Reshaping an antibody against a YlbF family regulator

The surface our antibody covers is a largely helical face of a YlbF family regulator from Oscillospiraceae, where exposed hydrophobic side chains give way to polar ones. The sequence we use may be just one domain of that protein.

Here is the target: MSDYIDILLTALEDELFPSLGKDYFLSLQQANDALTALSATLTDQQRALLDSYEDASAAAGSAYQDAYARRAFLLAREVYR

And here is the starting Fv: VH: QVQLQHSGGGLEQPGGSLRISCAASGFTVSNNWMSWVRQAPGKGLQWVSTILGGGSSTHYADSVRGRFTVSRDTSKNMVYLQMNSLRVEDTALYYCVKLEGLDSFWGQGTLVTVSS VL: DIQMTQSPATLSVSPGETVTLSCRASQSVGLFLAWYRHKAGQAPMILVSGAYFRGSGAPARFSGSGYGTEFTLTITSLQSEDFAVYYCLQYYRIPYTFGQGTKVEVK

Here is the predicted structure of the unmutated complex.
């Protein structure tokens, strides 16, 4: 398989966020606000550990979403060839 | 209508103290994130401090941590910034800011000057 | 700390032109990027928050885009009130940080 699927999925992502609308973003902001409030209760060491957890969690989620989107694209291509 | 009215600015000596205030109308401070942002002469904007309306969540820029305290008085619907151990580099126009959804509302700012 | 770098530092343009301003973060801020217009003698005005979403008072000629570390603000058909300094702000992680500003001035 060529890397053109990655290029197409990246282009789709660039247009995805505005299409999800402001309610999606406001939900994300509510979660981020809660995390910011939590950070005020933490020591510097605890805050660093939380940041490390969030970074690792985000990377795993992104890898999963990329793999899933690629598999869905390949499936659709096979079904509608 | 959201309005933010500043008071308490002025001139201080290095090492001195000053409290600046922000009176809110059109909303209650107890349920909102309120922030202080400053702009030194000829410089860009700098975030200083944030308080969540419940009061337990306070945050500070490193340059002011330990010297400045953000607080609120819900009975007067006021937000305060207590500035201790003032330095010349704290000279700036200080804005009180309310964030709401996708918007922000700013006061007109109050000038704090720190010089000998 | 997340550093925000704006480019260009100064942009000289004529009214009616379309301009694009850039903002780069030293690490990902996701969608938590806002754009402000700051005219001399006035409080800053939010134009965009969440990288894409115009504030309720922001004119339709402003649009934002980006995700993660690279963001743009586009101003179509620049008006006289748009000659000002523009700041990006990341509000993902404490300390919140502004870019150093882009001055848009009349040619």

None of these binders has been made or tested, so every structure and binding effect is a prediction. Numbering runs sequentially along each chain. Binder residues carry VH or VL, and bare residue numbers belong to the target.

At the outset, VL loops surround F17 and F25 and reach along to N32, while VH touches K22, F25, L26 and Q29 and covers the stretch from D33 to A40. This design is our first lead.

1. We begin with VH L102H, and predicted binding is weakened relative to the current lead. The CDR-H3 leucine rests against K22, F25 and L26. The histidine mutant has no reliable modelled pose, so we can only suspect that a polar ring suits this greasy patch poorly. The leucine stays.

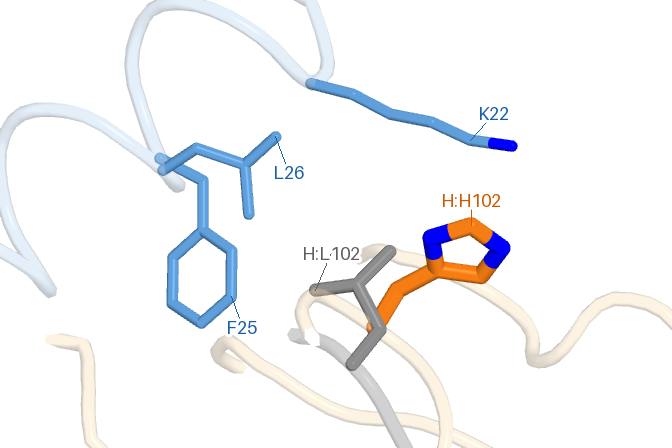
VH L102H beside target K22, F25 and L26, with the old side chain gray, the new one orange and the target's residues blue. Here and below, any dashes link polar atoms that lie close in one sampled model; only those that persist from model to model count as bonds in the text.

2. Next to the current lead, the VL Y92S mutant is predicted to bind about equally well. Serine gives up the tyrosine's packing against N32 but keeps the backbone hydrogen bond to it. Nearby, VL R93 trades its bond to N32 for a salt bridge with D55. The ring looks dispensable, but the lead stands.

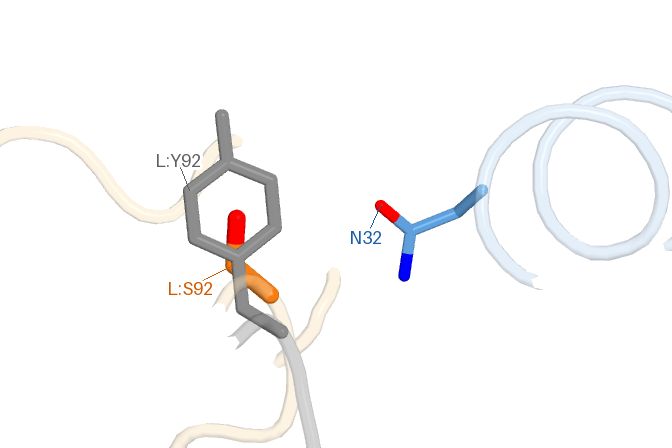
VL Y92S with target N32.

3. The VH S57D mutation hardly alters the computed affinity. Serine in CDR-H2 lies against A37, whereas aspartate only grazes it, and VH H59 slips off A40. These contacts seem to count for little, and we keep serine.

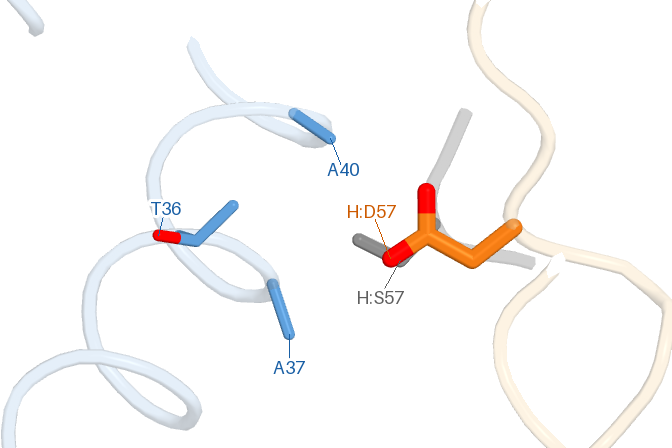
VH S57D with target T36, A37 and A40.

4. Against the current lead, VL Y92W is predicted to leave binding essentially unchanged. Tryptophan makes the same backbone bond and packing with N32 that tyrosine does. Small and large side chains apparently serve alike here, so the lead stands.

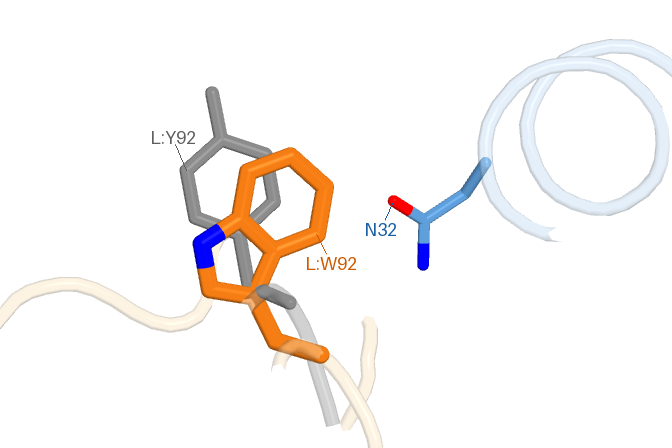
VL Y92W with target N32.

5. For VH S56Y, the predicted binding is about level with the current lead. Neither serine nor tyrosine makes lasting contact with the target, so the added ring presumably has nothing to grip. We leave it behind.

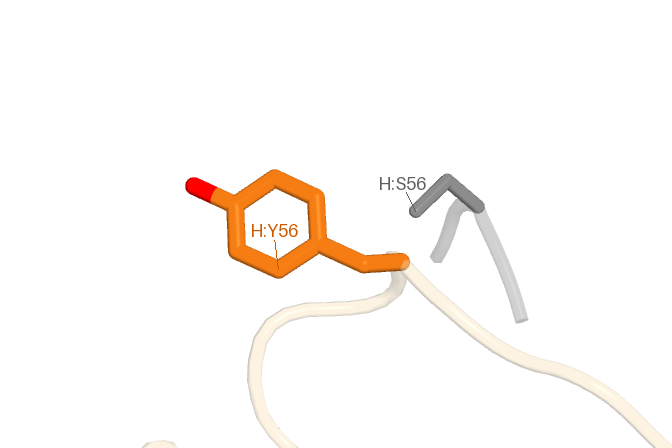
VH S56Y, with no target residue close enough to draw.

6. The VL Y91N mutant is predicted to bind better than the current lead. The CDR-L3 tyrosine leans on F25, while asparagine merely brushes Q29 and N32. Elsewhere, VH E100 settles against Q29 and VL L31 against Y24, though VH H59 leaves A40. Perhaps a smaller side chain lets the surrounding loops seat more comfortably. This becomes our lead.

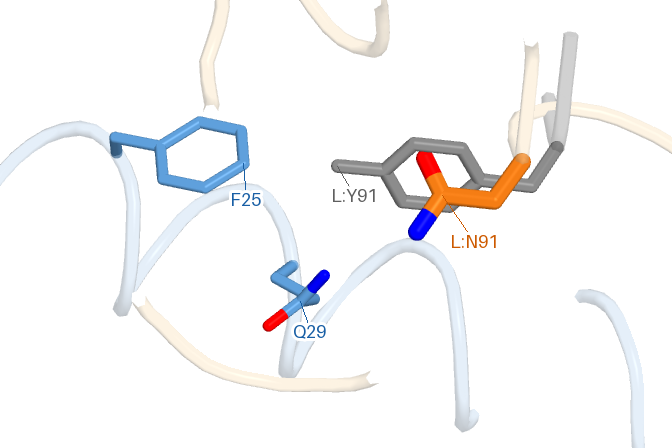
VL Y91N with target F25 and Q29.

7. The VL G50L mutation lowers the computed affinity. Glycine scarcely reaches F25, and leucine presses against both F25 and L28. Its VL neighbours gain contacts too, but Q29 loses its packing with VH E100 and its hydrogen bond to the backbone of VH G101. The added bulk may shift the fit at the expense of CDR-H3. We keep glycine.

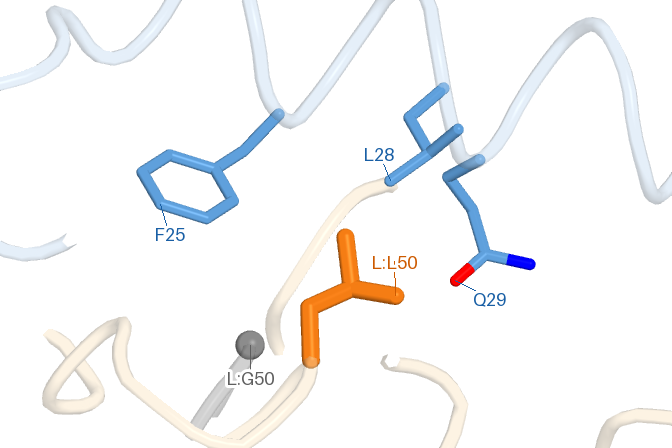
VL G50L with target F25, L28 and Q29.

8. VH E100N is predicted to leave the binder much as it is. Glutamate lies against Q29, close to the like charge of D33. Asparagine keeps the Q29 contact and hydrogen-bonds to D33, which sounds helpful, but VL L31 loses Y24. The effects may cancel, and the lead stands.

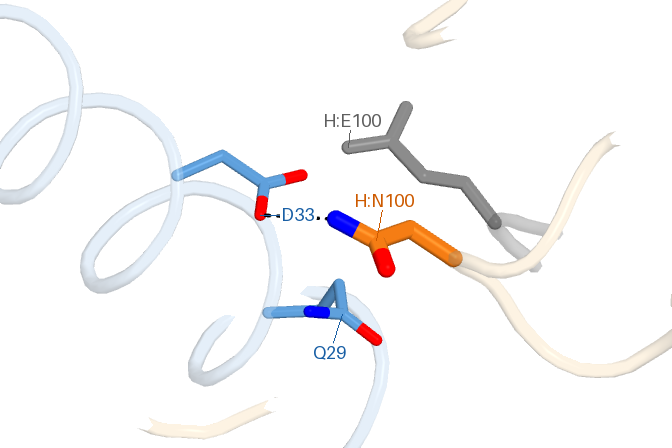
VH E100N with target Q29 and D33.

9. With VL N91H, predicted binding is effectively unchanged from the current lead. Histidine skims Q29 and N32 as asparagine does, and also F25, while VL Y52 loses touch with D14. Both residues are smaller than the original tyrosine, which fits the idea that this position needs room. Asparagine stays.

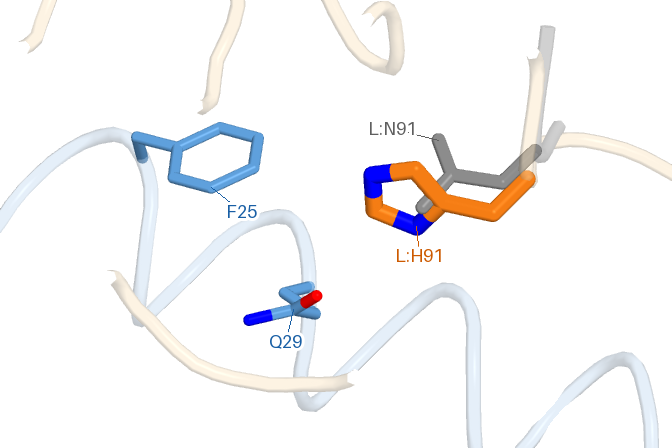
VL N91H with target F25 and Q29.

10. Next to the current lead, the VH G101K + VL G50L mutant is predicted to bind worse. Lysine loses the backbone hydrogen bond that glycine makes to Q29. Leucine again meets F25, while VL L31 exchanges Y24 and F25 for L28. Since VL G50L is unfavorable alone, we cannot tell what the lysine costs, if anything. Both glycines remain.

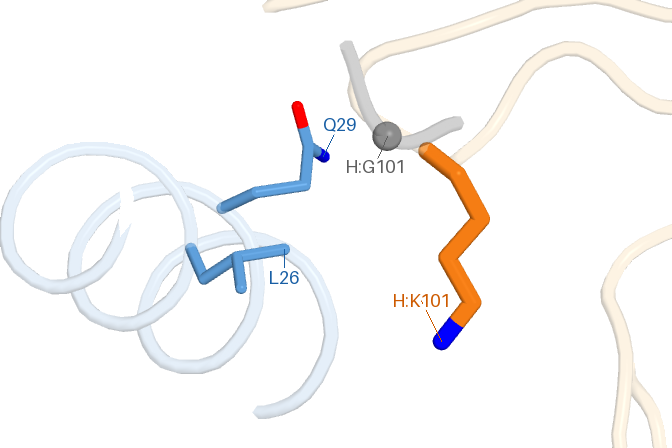
VH G101K with target L26 and Q29.

11. Together, VH H59V + VL Y92R raise the computed affinity. Valine sits against A40, where histidine has only a glancing contact. Arginine drops the ring's packing with N32 but preserves the backbone bond. VL N91 gains its own backbone bond to N32, and VL R93 forms a salt bridge with D51. VH E100 and VH G101 let go of Q29, so those contacts are evidently not essential, and VH E100 moves clear of D33. Better charge matching may contribute, but we cannot credit either mutation alone. Both go forward.

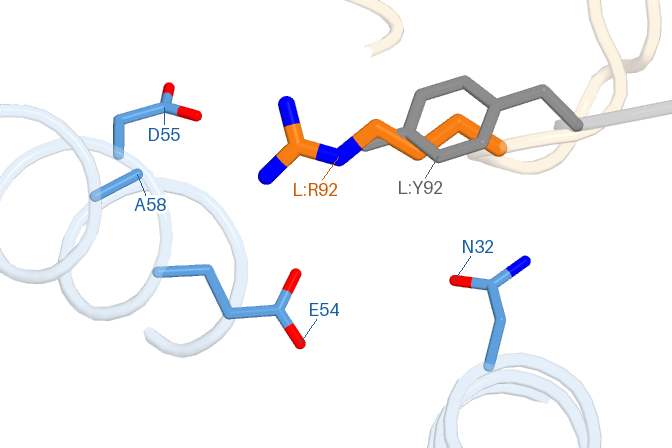
VL Y92R with target N32, E54, D55 and A58.

12. Against the current lead, VL G30Q is predicted to make a better binder. The CDR-L1 glycine has no stable contact, and glutamine only just reaches A58. So light a touch does not really explain the gain, although replacing glycine might steady the loop. We carry it forward.

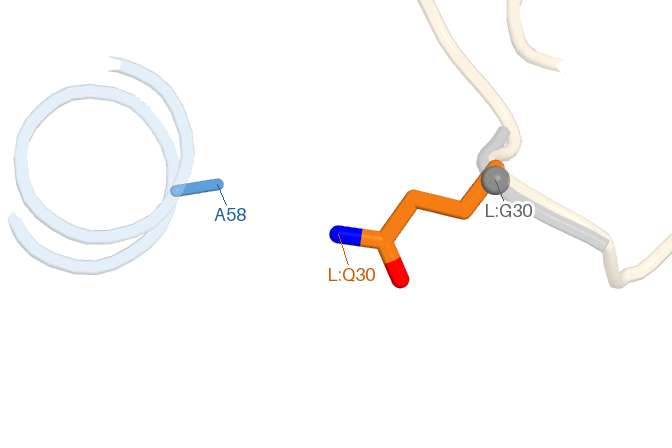
VL G30Q with target A58.

13. For VH S57T, the binding prediction matches that of the current lead. Serine and threonine both just graze A40. As with aspartate earlier, this peripheral position seems indifferent, and serine stays.

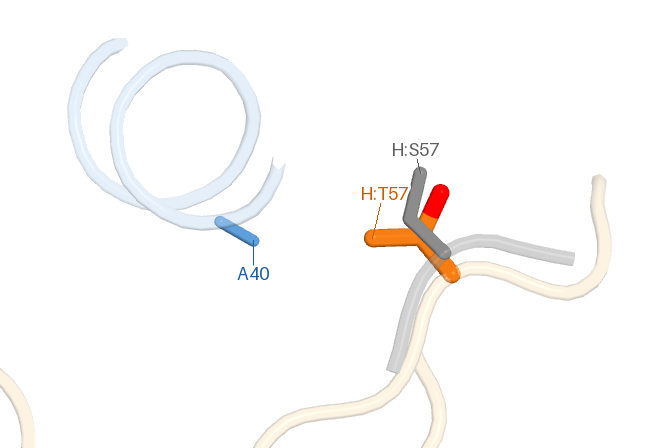
VH S57T with target A40.

14. The VL F32S + VL R93K mutant is predicted to bind less well than the current lead. Phenylalanine nestles among F25, L28, Q29 and N32, and serine retains only a faint contact with N32. Arginine bridges to D51, E54 and D55, whereas lysine holds only D55. VL R92 also loses its salt bridge to D55. Packing and charge pairing suffer together, so we cannot divide the blame, and we adopt neither mutation.

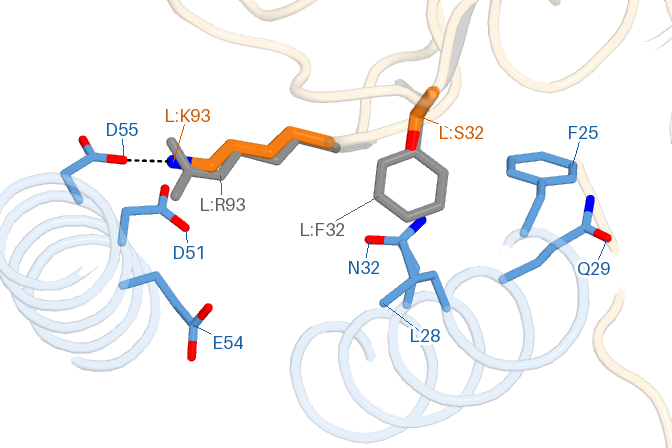
VL F32S + VL R93K with target F25, L28, Q29, N32, D51, E54 and D55.

15. The VL F53M mutation decreases the modelled affinity. The CDR-L2 ring spans P18, G21, K22 and F25, while methionine reaches only K22 and F25. VL Y52 also loses its hydrogen bond to D14, although VH G101 regains Q29. A broad, flat ring probably covers this surface better than a flexible chain, so phenylalanine stays.

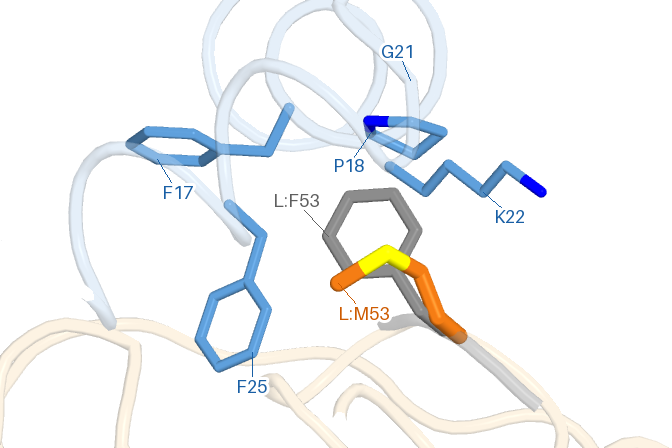
VL F53M with target F17, P18, G21, K22 and F25.

16. Against the current lead, VL F32K + VL Y52V is predicted to make a far poorer binder. Lysine keeps L28 and N32 but loses F25 and Q29. Valine still meets F17 and P18, yet cannot replace the tyrosine's packing and hydrogen bond with D14. Neighbouring contacts to F25, P18 and N32 go as well. Removing both rings and putting a charge beside hydrophobic residues plausibly explains the drop, though neither mutation is isolated. The lead stands.

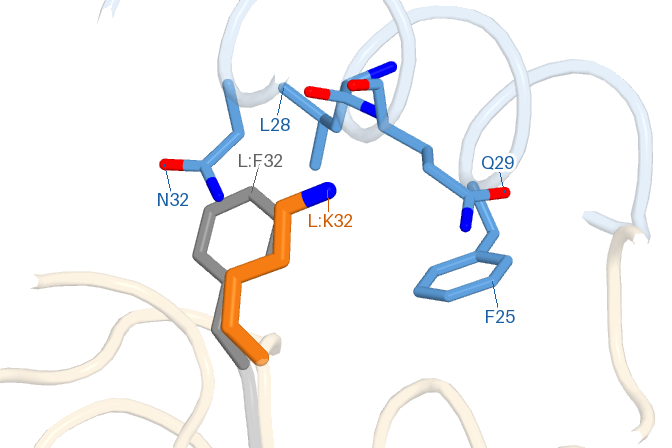
VL F32K with target F25, L28, Q29 and N32.

Our best design, then, is the lead from mutant 12, carrying VH H59V + VL G30Q + VL Y91N + VL Y92R. It is predicted to bind far better than the starting Fv, with a confidently modelled interface.

Here is its sequence: VH: QVQLQHSGGGLEQPGGSLRISCAASGFTVSNNWMSWVRQAPGKGLQWVSTILGGGSSTVYADSVRGRFTVSRDTSKNMVYLQMNSLRVEDTALYYCVKLEGLDSFWGQGTLVTVSS VL: DIQMTQSPATLSVSPGETVTLSCRASQSVQLFLAWYRHKAGQAPMILVSGAYFRGSGAPARFSGSGYGTEFTLTITSLQSEDFAVYYCLQNRRIPYTFGQGTKVEVK

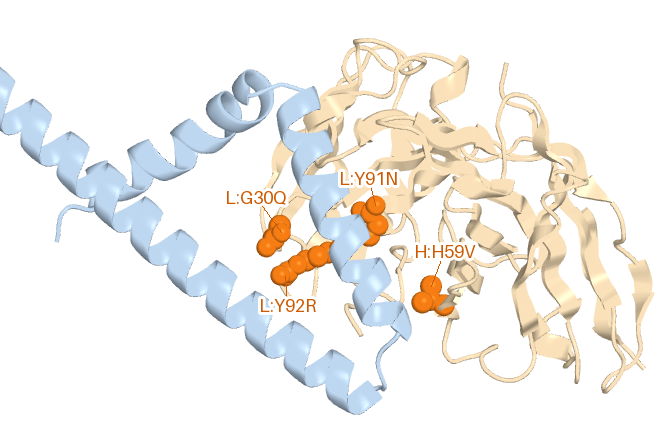
The whole final complex, with the target pale blue, the binder pale orange and the side chains that differ from the start as orange spheres.

So what does this target want? The predictions favor hydrophobic cover around F17, P18 and F25, with aromatic rings at VL F32, VL Y52 and VL F53, and leucine at VH L102. Around N32 they favor backbone hydrogen bonds from CDR-L3, with a side chain smaller than tyrosine at VL 91. The acidic patch of D51, E54 and D55 is met by arginines at VL 92 and VL 93. The favored design also has valine at VH 59 against A40, and glutamine at VL 30 for reasons the contacts leave open.

The predictions argue against bulk at VL G50, against trading away the aromatic rings, and against polar or charged replacements facing F25, though some of that evidence comes from paired mutations. The substitutions tried at VH S56, VH S57 and VH E100 offer no predicted gain.